Q: A glutamate stands out on this N-acetylmuramoyl-L-alanine amidase, a lone charge between two prolines and a run of hydrophobic residues. The binder facing it is a nanobody.

The target sequence is: MSNPSRYAVTLPGVPGTHAPPEVVIVHATGEMTANGPVYADPPGTFRVEIAGETARPLAEPSGPGQHTCLHAVPLP

The starting design is: QVQLVESGGGLVQAGGSLRLSCAASGLTLGNANVAWFRRAPGKEREFVAAILRIGDMTYYADSVKGRFTISRDHAKNTVSLQMNSLRPEDTAVYYCAAARERYRIRPGSLDFYDYWGQGTRVTVSA

Structure prediction before any mutation:
Amino acid sequence: MSNPSRYAVTLPGVPGTHAPPEVVIVHATGEMTANGPVYADPPGTFRVEIAGETARPLAEPSGPGQHTCLHAVPLP
Amino acid sequence: QVQLVESGGGLVQAGGSLRLSCAASGLTLGNANVAWFRRAPGKEREFVAAILRIGDMTYYADSVKGRFTISRDHAKNTVSLQMNSLRPEDTAVYYCAAARERYRIRPGSLDFYDYWGQGTRVTVSA
Repeated sequence: MSNPSRYAVTLPGVPGTHAPPEVVIVHATGEMTANGPVYADPPGTFRVEIAGETARPLAEPSGPGQHTCLHAVPLP
Repeated sequence: QVQLVESGGGLVQAGGSLRLSCAASGLTLGNANVAWFRRAPGKEREFVAAILRIGDMTYYADSVKGRFTISRDHAKNTVSLQMNSLRPEDTAVYYCAAARERYRIRPGSLDFYDYWGQGTRVTVSA
């Protein structure tokens, strides 16, 4: 089963504003963790683990147990 | 050179409908992220709706959700905004904006868009 080469990951807007969400296009890195394959934007500064339609950021943790699950849509 | 031209503006009574269209030359809109913004008198431009190149994903400002629909016509190289159930507070100049595909997409940010039309005026009377 081959993984998609790209995903569109949706970042939610800032609470209390009417700004629409931000969308980041991420590409397969070839890296794998225990939670799944890793995708990143071209500069490599936004990295996520993707499982199903969920992306979990690999940003440096701000605290233990704090994880944001973002919506991920596979792209052709 | 790229030109965006909006059409379909006009005067309409509250509760009515209008359909705006954005046509492009020098740019294939099917390969672009396209949005509508509006500027009411005395206010700054605000985001209305966007249709993204990727997957034709659509986004709407909360104030227009359920009333406005953005759509793309690849054959005509146009993007349209169907505006239903119009209110006086929808009165504004409506601008079409387009950006080339990028890996980071900010549909509601003015500086995300490379190309802008001149605008079409919409007036909704009570």

How do the two meet?

A: That glutamate is target E22, numbering each chain sequentially rather than by an antibody scheme. It lies in a strand running to I25, and the binder's CDR3 lines up alongside. All structures and outcomes here are predictions, with no binding measured.

Q: What does S109P+D111S, in CDR3, do to binding strength?

A: Predicted binding falls sharply. Neither original residue keeps a steady contact with the target, yet the changed binder cannot be placed reliably. Lost contacts don't explain this; one or both changes may disturb the loop's shape. The start remains the working design.

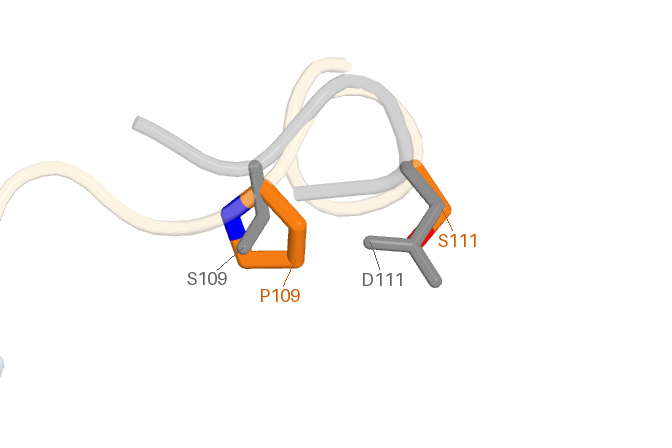
S109P+D111S is laid onto the earlier pose, with old side chains gray and new ones orange; target residues, blue in close-ups, are too distant to appear. These views use one predicted model apiece and draw its polar contacts as dashes; the description keeps to bonds found in a majority of the models.

Q: Were the binder to carry Y103V, how would it fare?

A: Likely far worse than the working design. Y103, in CDR3, makes a backbone hydrogen bond with target I25 and rests against the target loop of D41, P42 and P43. With valine, no dependable binding mode emerges. Aromatic rings sit well against prolines, and valine is probably too short to cover them.

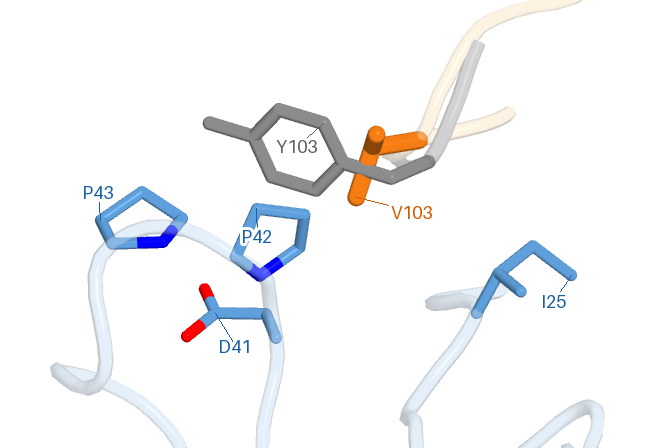
Y103V is shown with target I25, D41, P42 and P43.

Q: Does P107K bring about stronger binding?

A: No, modelled binding weakens greatly. This CDR3 proline lies against target P20, and with lysine the binder's position becomes uncertain. A charged side chain may be a poor partner for that nonpolar ring.

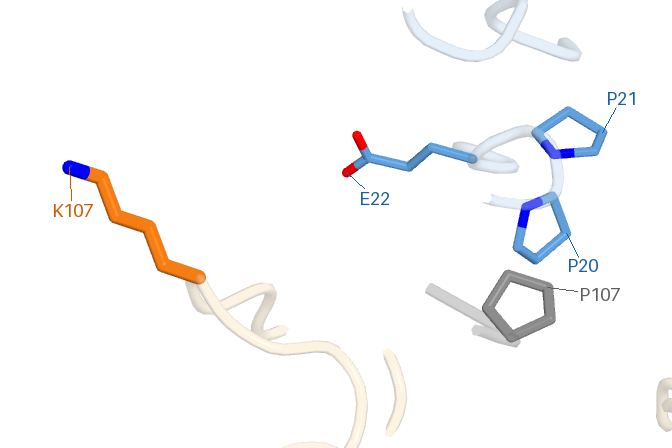
P107K is laid onto the earlier pose beside target P20, P21 and E22.

Q: What happens to binding with Y59H?

A: It likely goes up. In CDR2, Y59 presses against target P21 and V23, whereas the smaller histidine only grazes them. Lighter contact doesn't by itself explain a gain, though the smaller ring might let its neighbors settle better. Y59H joins the working design.

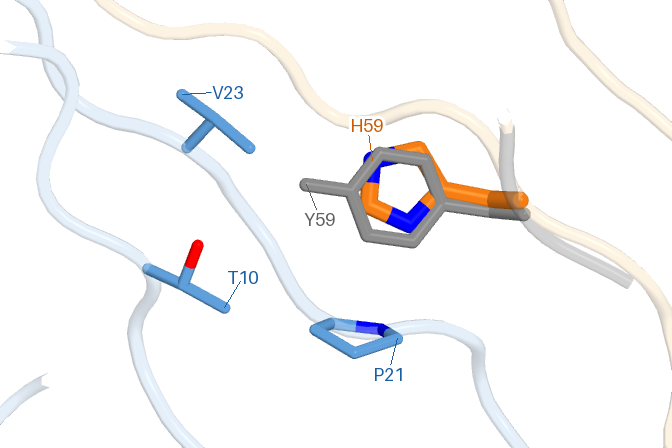
Y59H is shown with target T10, P21 and V23.

Q: Would adding R106Y make it bind better or worse?

A: Much worse, by prediction. R106 in CDR3 lies against target E22, and the tyrosine design finds no convincing fit. Although the original contact is not a salt bridge, a flexible, positive side chain plausibly suits the glutamate better than a neutral ring.

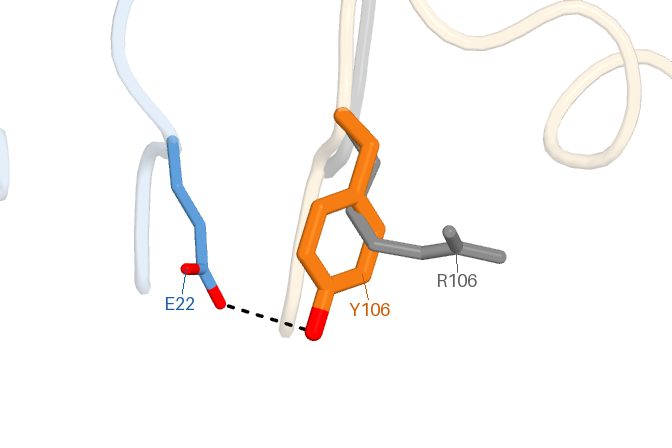
R106Y is shown beside target E22.

Q: I'm curious whether Y103M leaves the target bound more firmly.

A: No, far less firmly in the prediction. Tyrosine's backbone bond to target I25 and its contact with D41, P42 and P43 give way to an uncertain complex. Methionine is longer than valine and still fails to substitute, which suggests that the broad ring or its hydroxyl matters.

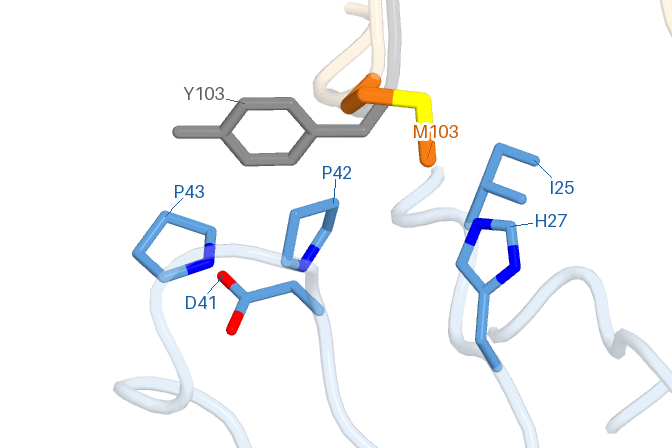
Y103M is shown with target I25, H27, D41, P42 and P43.

Q: What is the impact of I105V?

A: Computed binding strength drops steeply. I105, in CDR3, pairs its backbone with target V23 and nestles against V23 and I25. Valine is just one carbon smaller, but the binder no longer docks convincingly, so the fit against this hydrophobic strand seems exacting.

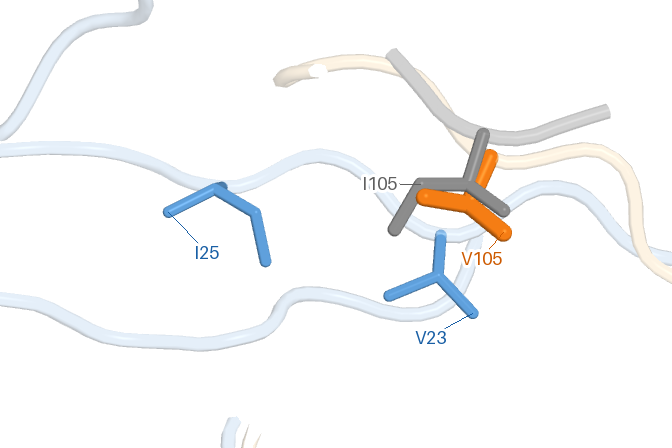
I105V is shown with target V23 and I25.

Q: How would the binder fare with G108L?

A: Likely far worse than the working design. G108 in CDR3 only brushes target P20, and leucine leaves the placement unresolved. There may be no room for a side chain, or the loop may need a bend that glycine makes easily.

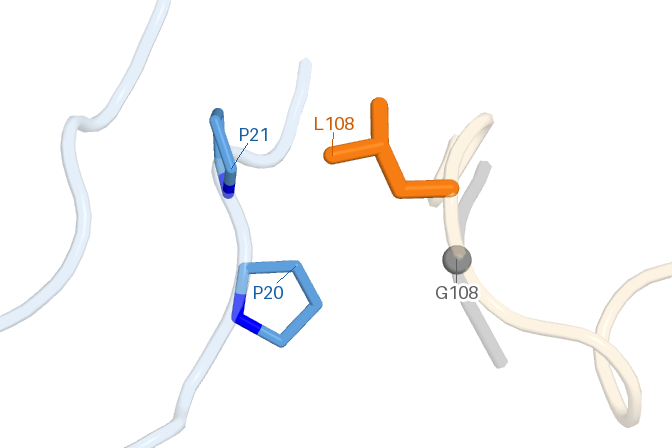
G108L is shown near target P20 and P21.

Q: Does M57D strengthen binding?

A: No, it is expected to weaken it severely. M57 in CDR2 lightly touches target A8, T10 and V23; with aspartate, no reliable complex appears. Those target residues are uncharged, so a carboxylate would probably lose water there with little in return.

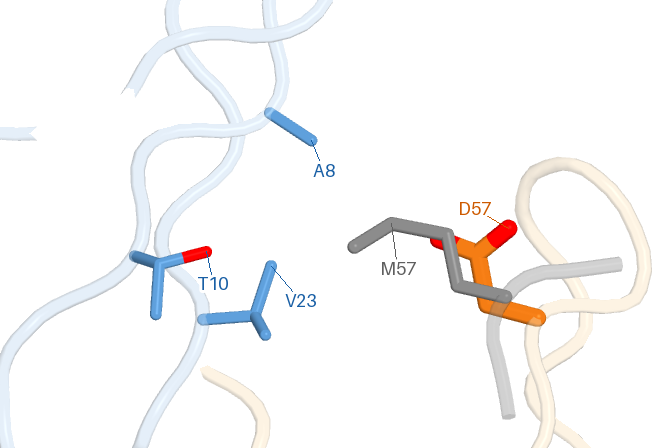
M57D is shown with target A8, T10 and V23.

Q: What happens in the R104D+R106Y design?

A: Binding likely goes far down. In CDR3, R104 forms a salt bridge with target E22 and leans on V24, while R106 also meets E22. With both replaced, the binder has no clear position. Aspartate could repel the glutamate, but R106Y is already very damaging alone, so the share due to R104D is unknown.

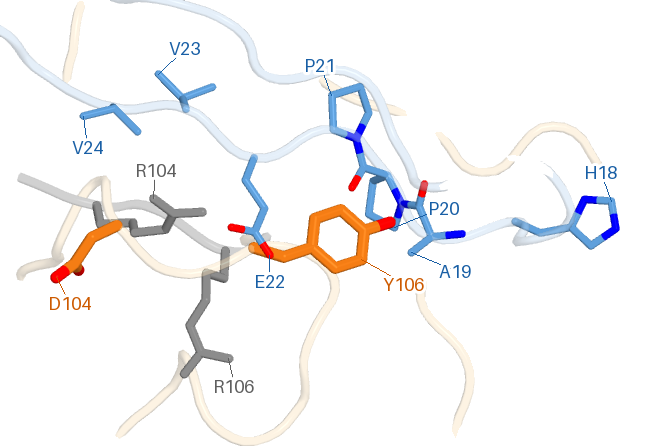
R104D+R106Y is laid onto the earlier pose along target H18 through V24.

Q: Would M57F+I105M bind better or worse than the working design?

A: Worse, as modelled. Binder F57 sits against target A8, V73 and L75, where methionine makes only glancing contacts with A8, T10 and V23. Binder M105 retains the backbone bond to target V23 and contact with V23 and I25. These contacts don't account for the decline, and neither change is tested alone.

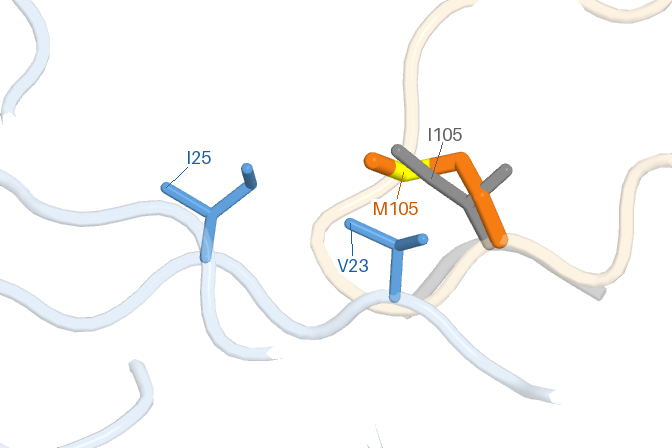
I105M, one change of the pair, is shown with target V23 and I25.

Q: Does Y103H+I105F leave the target held more firmly?

A: No, the predicted hold is much weaker. The original residues provide the backbone bonds to target I25 and V23, and replacing both leaves no trustworthy arrangement. Histidine may cover target P42 and P43 poorly, or phenylalanine may crowd the strand; the two effects can't be separated.

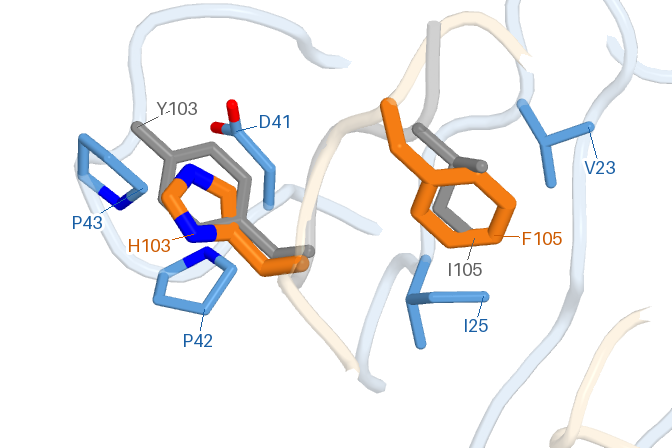
Y103H+I105F is shown with target V23, I25, D41, P42 and P43.

Q: How does G55I affect binding strength?

A: Predicted strength increases. G55 in CDR2 has no lasting target contact, while isoleucine reaches target V73. Adding a hydrophobic side chain beside a nonpolar patch plausibly supplies the gain. The working design now carries G55I+Y59H.

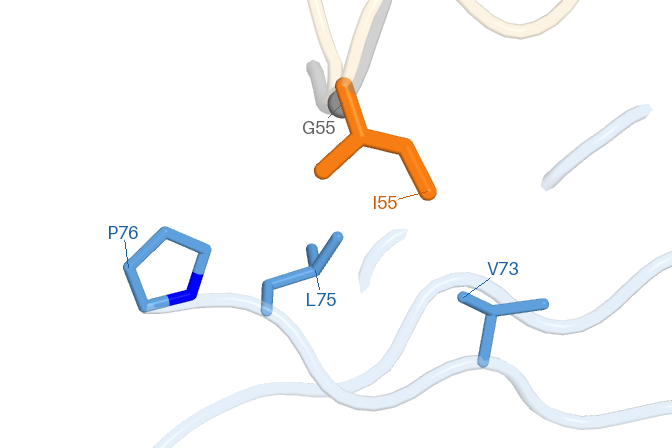
G55I is shown with target V73, L75 and P76.

Q: Were that design to carry R102P, how would it do?

A: Likely far worse. Either residue at this CDR3 position only skims target I25, but contacts shift elsewhere. Binder M57 takes over from I55 against target V73, binder R104 gains a salt bridge with target D41, and binder D62 loses a hydrogen bond to target H18. Proline may constrain the backbone next to binder Y103 and alter how the nanobody sits.

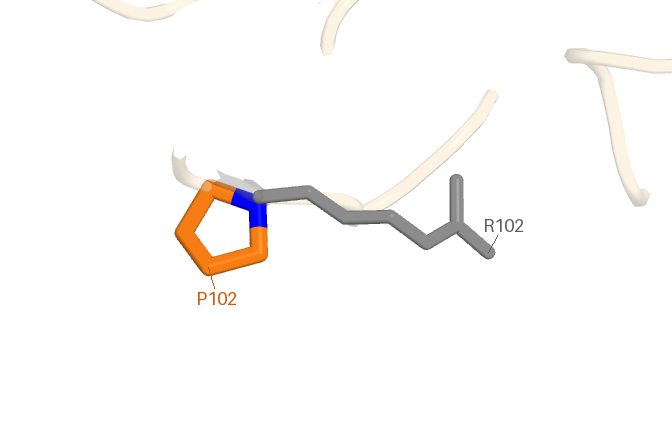
R102P is shown with no target residue near enough to draw.

Q: Does R104A+P107V produce stronger binding?

A: No, computed binding is far weaker. Alanine cannot make R104's salt bridge to target E22 and offers less to V24, while valine replaces the proline against target P20. The resulting complex is ill-defined. Losing the charge is a plausible cause, though either change could be responsible.

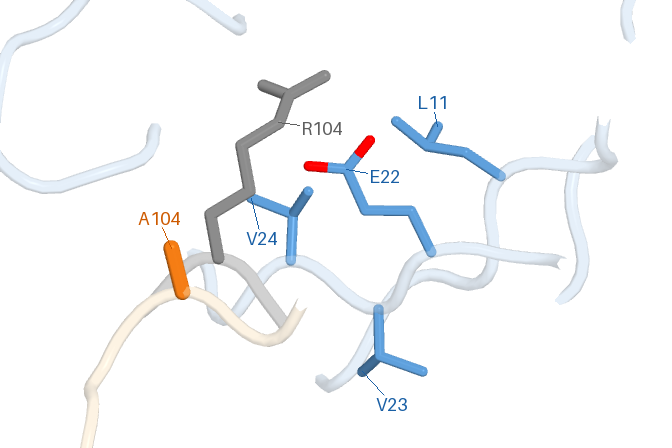
R104A, one change of the pair, is shown with target L11, E22, V23 and V24.

Q: What happens to binding with A32Y+P107M?

A: It likely goes up. Position 32 in CDR1 makes no consistent target contact before or after, and M107 lies against target P20 as proline does. Meanwhile, binder I55 loses contact with target V73, binder H59 with target P20, and binder D62 its hydrogen bond to target H18. The contacts don't explain the improvement, and neither change can take sole credit. Both enter the working design.

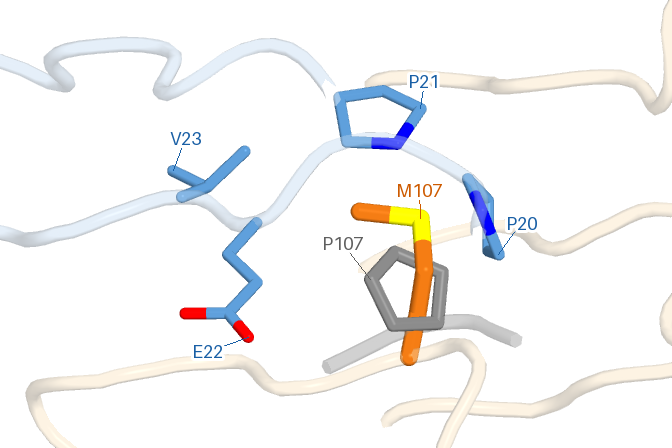
P107M, one change of the pair, is shown with target P20, P21, E22 and V23.

Q: Would I105T bind better or worse than that?

A: Far worse, by prediction. Threonine keeps the backbone hydrogen bond with target V23 but loses isoleucine's snug contact with that residue. Backbone pairing alone appears insufficient: a smaller, more polar side chain probably leaves the hydrophobic strand poorly covered. I105 stays.

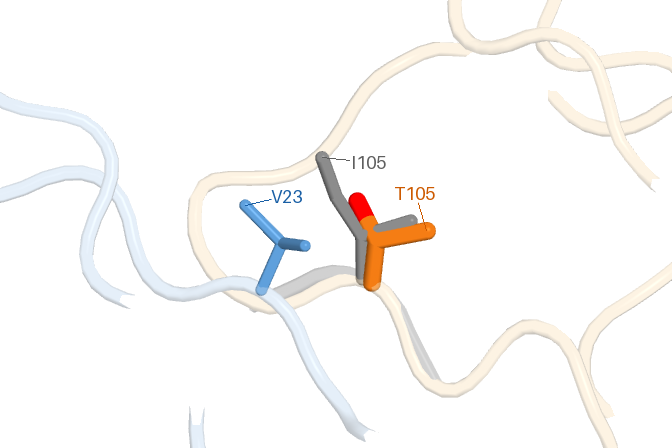
I105T is shown beside target V23.

Q: Which design comes out best overall?

A: The one carrying A32Y+G55I+Y59H+P107M. It is predicted to bind far better than the start, with a confidently modelled interface.

Its sequence is: QVQLVESGGGLVQAGGSLRLSCAASGLTLGNYNVAWFRRAPGKEREFVAAILRIIDMTHYADSVKGRFTISRDHAKNTVSLQMNSLRPEDTAVYYCAAARERYRIRMGSLDFYDYWGQGTRVTVSA

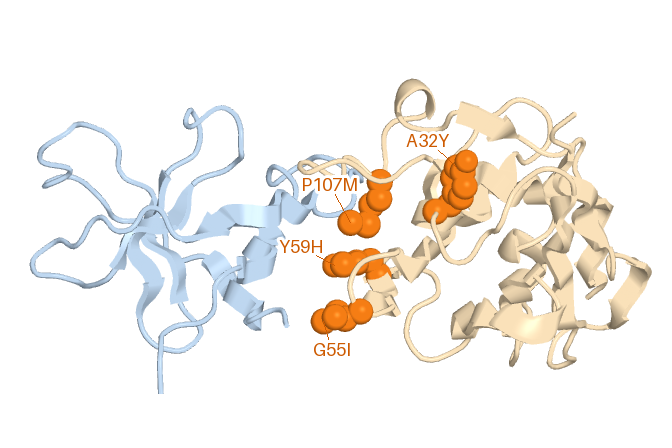
The whole final complex is shown with the target pale blue, the binder pale orange and side chains that differ from the start as orange spheres.

Q: So what does this target want from a binder?

A: The predictions favor a CDR3 that pairs its backbone with the target strand, through binder Y103 to target I25 and binder I105 to target V23. They prefer tyrosine at 103, against the target's D41 to P43 loop, and isoleucine at 105. They also favor keeping binder R104 and R106 beside target E22, although R104 is never changed alone. Target P20 takes nonpolar partners: framework F47, and proline or methionine at binder position 107.

In CDR2, the favored surface is mostly hydrophobic, with binder L52 on target V23, binder I54 on target I25 and L75, and binder I55 ending up on target L75. Histidine is preferred to tyrosine at binder position 59, beside target P21.

On the binder, the predictions argue against aspartate at 57, lysine at 107, tyrosine at 106, valine or methionine at 103, and smaller side chains at 105. They also disfavor R102P, G108L and S109P+D111S, which suggests that CDR3 residues with little target contact still help hold the loop in its binding shape.